# Substitutions in a minibinder against a Dictyostelium J domain

The target was the J domain of DnaJ homolog subfamily C member 3 homolog from Dictyostelium discoideum.

Target sequence: DYYKILGIQKSATPEEIKKAFKKLAIKNHPDKSTETDKEKAQQIYMDINEAYEALKDEEKRKRYDMGE

Starting binder sequence: QKSKKIVEENIKKVKLALKELDESKKKYGATKKGRKAFMKKFAEIFEKVKDEEAYDLLVDSINKPYLKAKNSEERFRLTKEYLNKALKEVKKNQ

This is the structural model for those sequences.
């Protein structure tokens, strides 16, 4: 669930989607991480990026919302 | 459609990110430590970005190199490539 990954509601505005991504992208960037589990940090970051790419484009978002 | 002031600010921020990348590489090398040092400075620049185009371009400049690069050396090289691309894009609004 892309909305859950970004920590936002399904009703989120485009502005809210971008704001959530901005926070998470900087917070979870693996180059910044002090975690010992590099693969986990990478997966979290990849999930954040996938969610944003799907939701930032209004047409892609509509397709995602209508069901996979 | 962007004001001249916004375009100049975008150019300055991308140029600053390029400068910080080079300085981090010079100080710490193309290493994990160098990437960490760069990301600290990049985050400071990124927090001040309001313009959507500059925002998206700067996100790509840390996102795509991380996803594509096989090591720190390549990640530094790709980051520079993406930041140079971002500079060209924001200059198109002049």
């Amino acid at each position: 669930d892309y909305y859950k990954i970004l920590g936002i509601q399904k009703s989120a505005t485009p502005e809210e989607i971008k704001k959530a991504f901005k926070k998470l992208a900087i917070k979870n960037h693996p180059d910044k991480s002090t975690e010992t589990d590099k693969e986990k940090a990478q997966q979290i970051y990849m999930d954040i990026n996938e969610a944003y790419e799907a939701l930032k484009d209004e047409e892609k978002r509509k397709r995602y919302d209508m069901g996979e | 459609q962007k004001s001249k002031k916004i375009v100049e600010e975008n150019i300055k921020k991308v140029k600053l990110a390029l400068k910080e990348l080079d300085e981090s590489k010079k100080k710490y090398g193309a290493t994990k430590k160098g990437r960490k040092a760069f990301m600290k400075k990049f985050a400071e620049i990124f927090e001040k970005v309001k313009d959507e185009e500059a925002y998206d371009l700067l996100v790509d400049s840390i996102n795509k190199p991380y996803l594509k690069a096989k090591n720190s050396e390549e990640r530094f090289r790709l980051t520079k490539e993406y930041l140079n691309k971002a500079l060209k894009e924001v200059k198109k609004n002049q």

All structures and binding outcomes described here were computed, not measured.

1. Bearing the Y66E substitution, the binder was predicted to bind less strongly than the starting design, which remained the baseline. Y66, on binder helix 3, had rested against target H29, P30, Q42 and Y45. The glutamate candidate could not be placed reliably, perhaps because a charged side chain was a poor replacement for a broad ring.

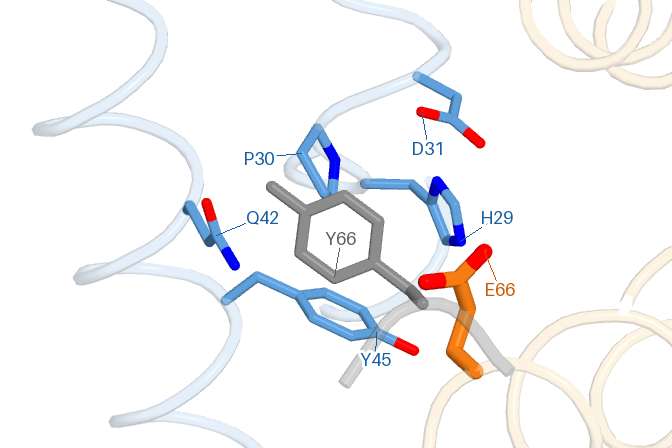
Y66E near target H29, P30, D31, Q42 and Y45, with the old side chain gray, the new one orange and target residues blue. In every panel, a dashed line is a polar contact in that particular model; only those that persist from model to model count as bonds in the text.

2. With N63S, predicted affinity stayed about where it was, and the baseline was kept. On binder helix 3, asparagine had hydrogen-bonded to target N49, whereas serine touched target Y45. That particular hydrogen bond seemed dispensable with another small polar residue in place.

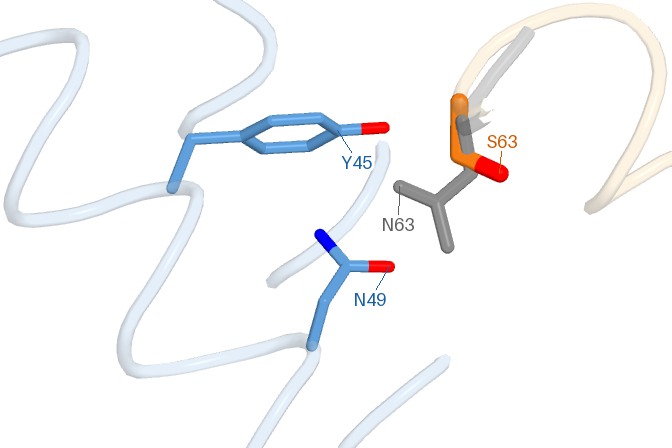
N63S beside target Y45 and N49.

3. For I62V, the model expected binding to rise, and this candidate became the baseline. Both residues, on binder helix 3, lay against target H29 and hydrogen-bonded to it through their backbone. These unchanged contacts did not explain why a side chain one carbon smaller helped.

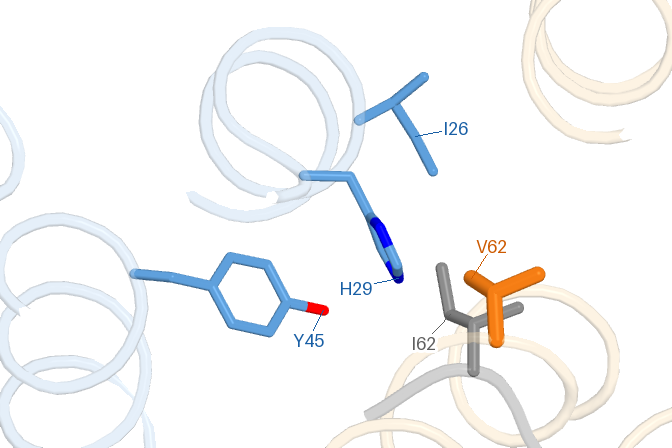
I62V with target I26, H29 and Y45.

4. With V59M in place, the binder plausibly bound worse, according to the model. Valine, on binder helix 3, had touched target F21, and methionine reached A25 and I26 as well. The added reach did not pay, possibly because a long, flexible side chain fitted awkwardly between the helices.

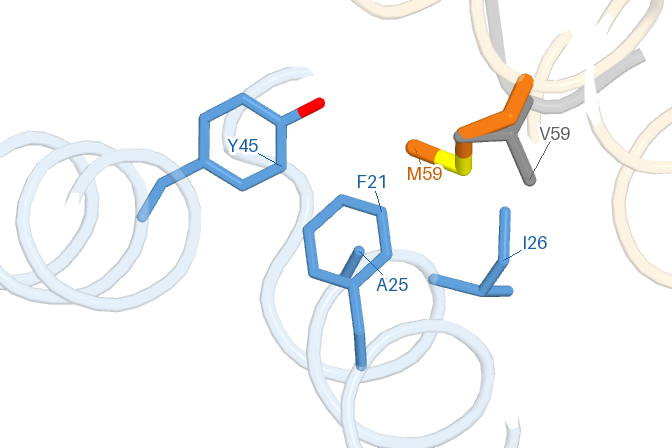
V59M with target F21, A25, I26 and Y45.

5. Judged against the baseline, the R75Q candidate's predicted hold was firmer, and the substitution was carried forward. On binder helix 4, a salt bridge to target D31 became a hydrogen bond, while binder F42 lost contact with target I26. Binder R35 also paired with D31, so a neutral partner may have suited the site better than another positive charge.

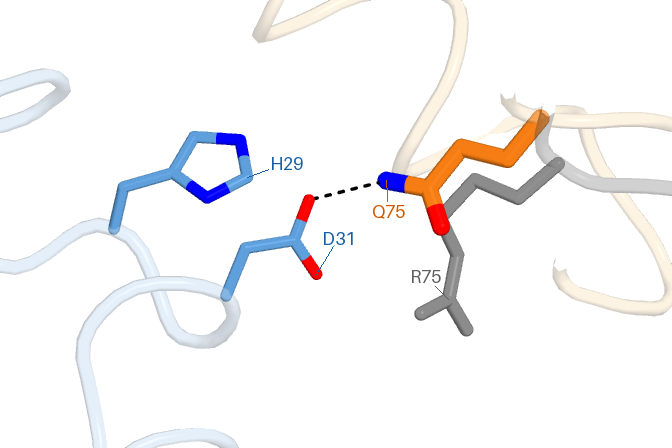
R75Q beside target H29 and D31.

6. After Y66N, the binder was expected to bind far more loosely. The baseline tyrosine had covered target H29, P30 and Y45, and no dependable bound arrangement emerged with asparagine. A short amide probably could not supply the ring's packing surface.

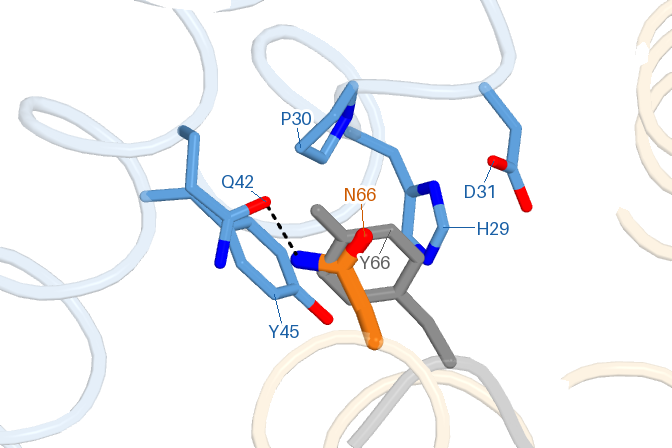
Y66N among target H29, P30, D31, Q42 and Y45.

7. Bearing M39T, the binder was predicted to bind much less strongly. Threonine, on binder helix 2, met the same target loop residues as methionine: H29, D31 and K32. The contacts alone did not explain the loss, though methionine's flexible, nonpolar chain may have followed the loop more closely.

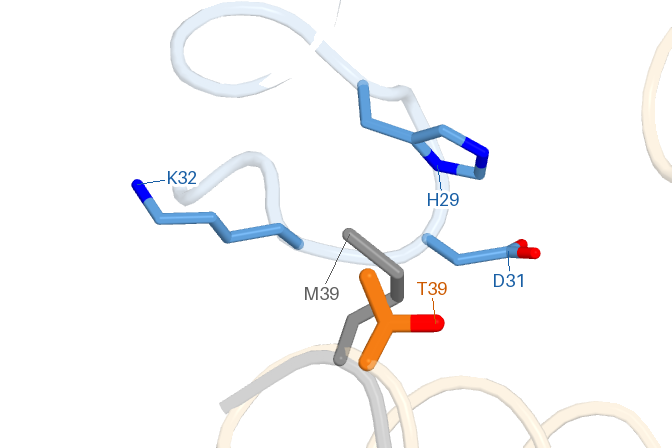
M39T against target H29, D31 and K32.

8. With Q75K, modelled affinity fell. Lysine replaced glutamine's hydrogen bond to target D31 with a salt bridge, like the one arginine had made. Glutamine had now outperformed both positive residues, suggesting that this binder position favored a neutral donor even beside an acidic partner.

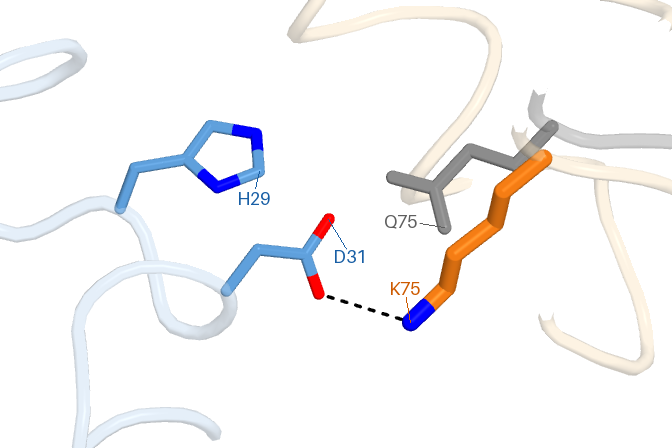
Q75K beside target H29 and D31.

9. For N63F, the model expected binding to fall. In this baseline, asparagine hydrogen-bonded to target Y45, while phenylalanine instead pressed against target F21, A25, Y45 and N49. Elsewhere, binder A43 met target K32, binder L67 lost target M46, and binder K36 approached the like-charged target K38. The bulky ring may have shifted the interface as well as removing a polar link.

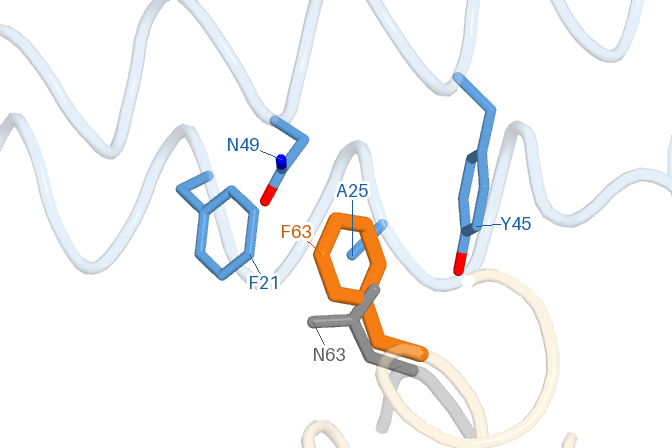
N63F with target F21, A25, Y45 and N49.

10. With L67A in place, the prediction pointed to far worse binding. Leucine, on binder helix 3, had leaned on target M46 and N49, and the alanine candidate's position on the target was uncertain. A lone methyl group probably left too little nonpolar surface to support this region.

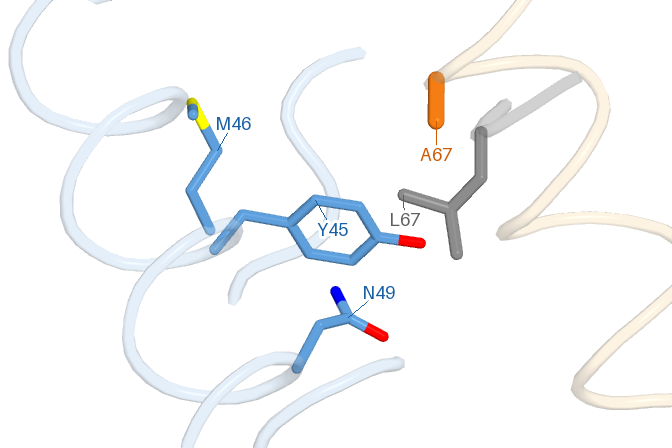
L67A near target Y45, M46 and N49.

11. Judged against the baseline, the Y66L candidate's computed hold was far looser. Leucine still touched target H29, P30 and Y45, and binder K36 gained a hydrogen bond to the backbone of target S33. Keeping the same neighbors was not enough, which suggested that tyrosine's flat shape or hydroxyl mattered.

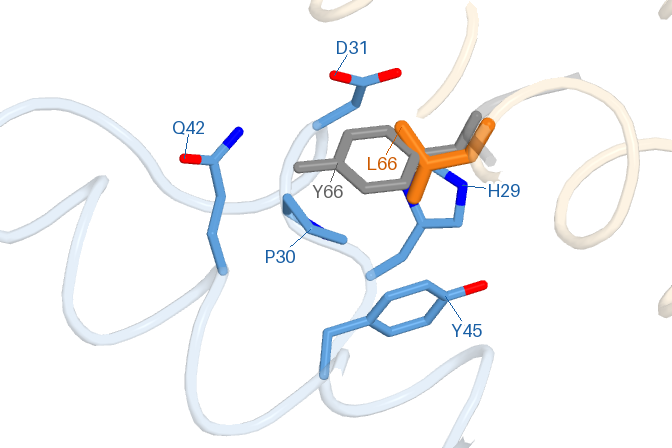
Y66L among target H29, P30, D31, Q42 and Y45.

12. After R35K, the binder was expected to bind much as before, and the baseline kept arginine. On binder helix 2, either residue lay against target D31 and formed a salt bridge with it, although binder L67 lost contact with target N49 in this candidate. Either positive side chain appeared adequate.

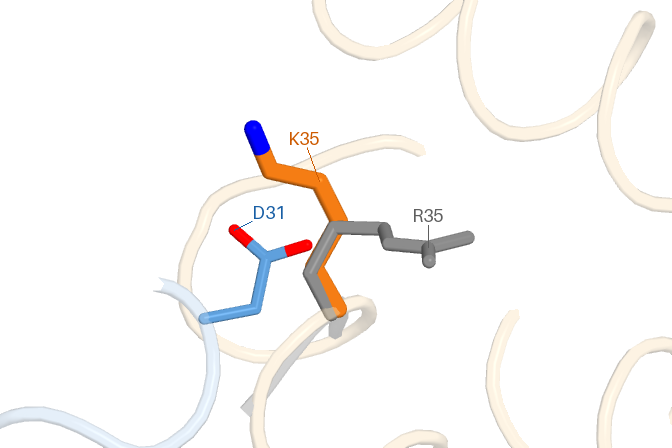
R35K beside target D31.

13. Bearing K32E, the binder was predicted to bind more strongly, and it became the baseline. The binder's K32, on helix 2, had sat near target K38, and glutamate turned that likely repulsion into a salt bridge. Binder K36 also gained contact with target D31, and binder A43 with the target's own K32. Charge matching was the simplest explanation.

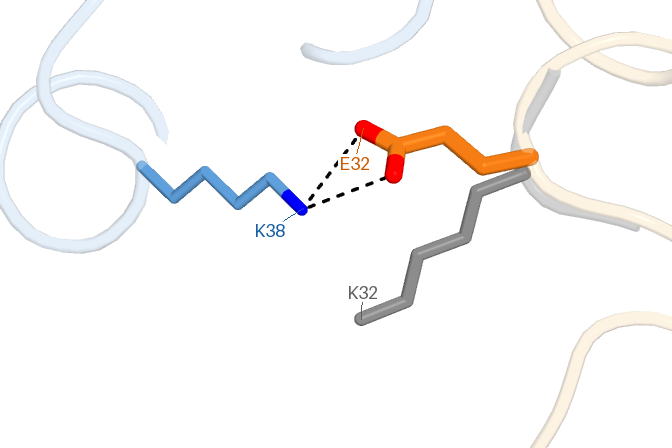
Binder substitution K32E beside target K38.

14. With V59I, computed affinity fell. Valine now rested on target K22 and I26, and isoleucine did the same, so the contacts offered no clear cause. Together with the methionine result, this suggested little room for anything larger than valine.

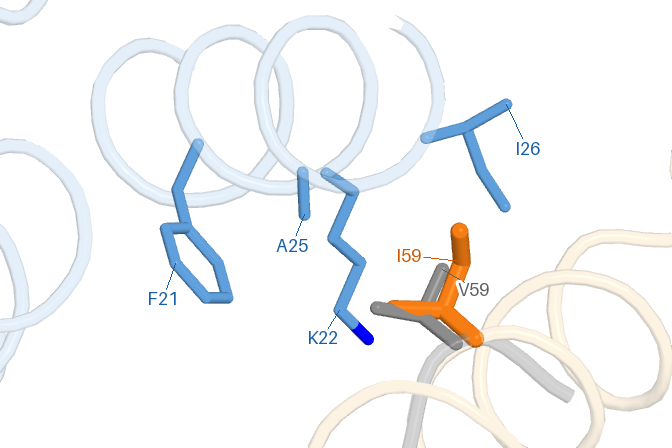
V59I with target F21, K22, A25 and I26.

15. For M39R, the model expected binding to fall sharply. Methionine had nestled against target H29, D31 and K32, but arginine yielded no trustworthy complex, despite the acidic residue nearby. As with threonine, the loss of a pliable, nonpolar side chain was a plausible cause.

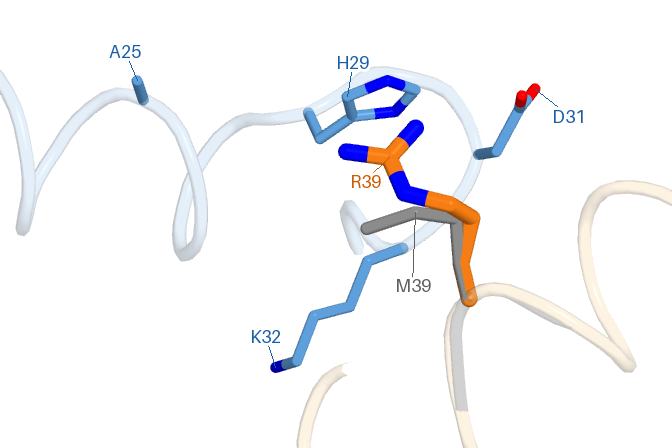
M39R laid onto the earlier design's pose, with target A25, H29, D31 and K32.

16. With N63L in place, the modelled binder bound far worse. The baseline asparagine hydrogen-bonded to target Y45 and N49. Leucine traded those bonds for packing against target F21 and Y45, and binder V59 lost target I26. Since serine had been tolerated and phenylalanine had not, the position seemed to prefer small polar residues.

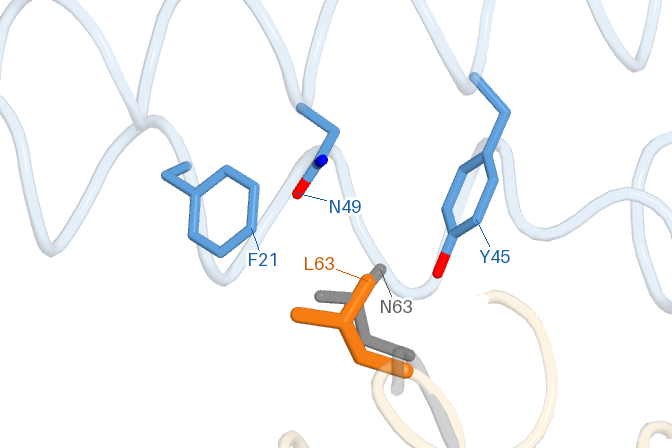
N63L with target F21, Y45 and N49.

17. Judged against the baseline, the Y66H candidate's predicted hold was looser. Histidine kept tyrosine's contacts with target H29, P30 and Y45 and its hydrogen bond to target Q42, but no longer packed against Q42. The smaller ring apparently reproduced only part of tyrosine's fit.

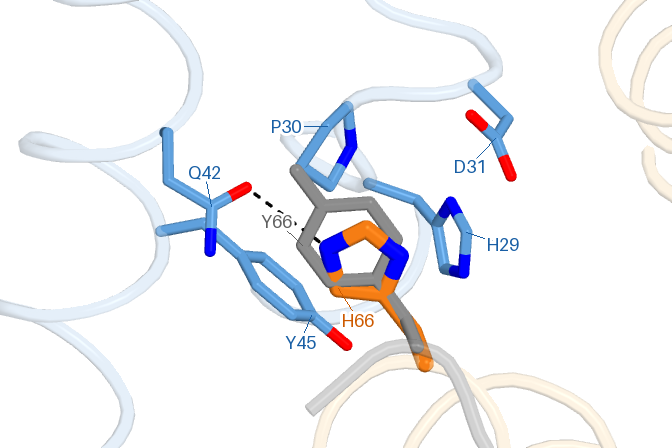
Y66H among target H29, P30, D31, Q42 and Y45.

18. After Y55A, the binder was expected to bind far more tightly, and the substitution was kept. On binder helix 3, alanine touched target K22 as tyrosine had, while binder E52 lost its salt bridge to target K18. These changes did not explain the gain, although removing a bulky ring may have let the helix settle better against the target.

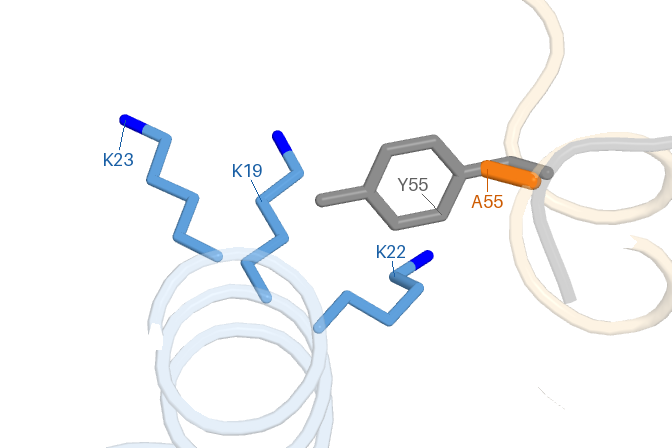
Y55A near target K19, K22 and K23.

The best design overall carried K32E+Y55A+I62V+R75Q. Its interface was modelled confidently, and its predicted binding was far better than that of the start.

Final binder sequence: QKSKKIVEENIKKVKLALKELDESKKKYGATEKGRKAFMKKFAEIFEKVKDEEAADLLVDSVNKPYLKAKNSEEQFRLTKEYLNKALKEVKKNQ

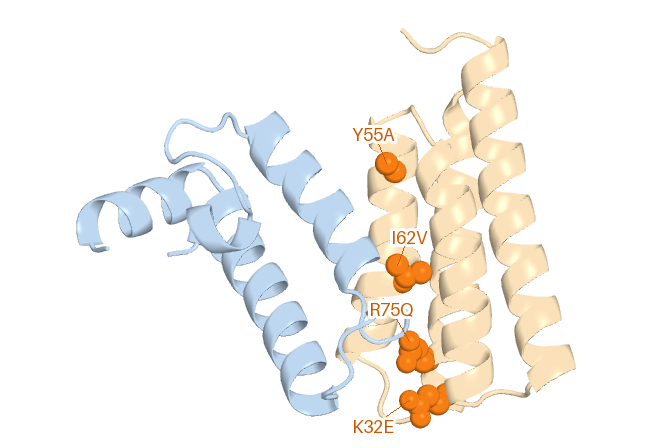
The whole final complex, with the target pale blue, the binder pale orange and side chains that differ from the start as orange spheres.

Overall, the predictions favored well-fitted packing around the target's H29–K32 loop and the helix bearing Y45. Binder M39 supplied a flexible, nonpolar chain against the loop, Y66 a large aromatic ring spanning loop and helix, and L67 hydrophobic bulk against target Y45 and M46. Every replacement tried at these positions lowered predicted binding.

For polar contacts, the predictions favored a negative residue at binder position 32 opposite target K38, and neutral glutamine at 75 facing target D31, with arginine or lysine serving about equally at 35. Binder position 63 did best with a small polar side chain near target Y45 and N49.

Elsewhere on binder helix 3, the predictions favored compact residues: alanine at 55 and valine at 59 and 62. In the final model, the nearby binder E52 formed salt bridges with target K19 and K22, and binder D56 with target K18 and K22, though neither position was varied. The choices to avoid were extra bulk at binder positions 55, 59 and 62, large hydrophobic residues at 63, and positive charge at 32 or 75.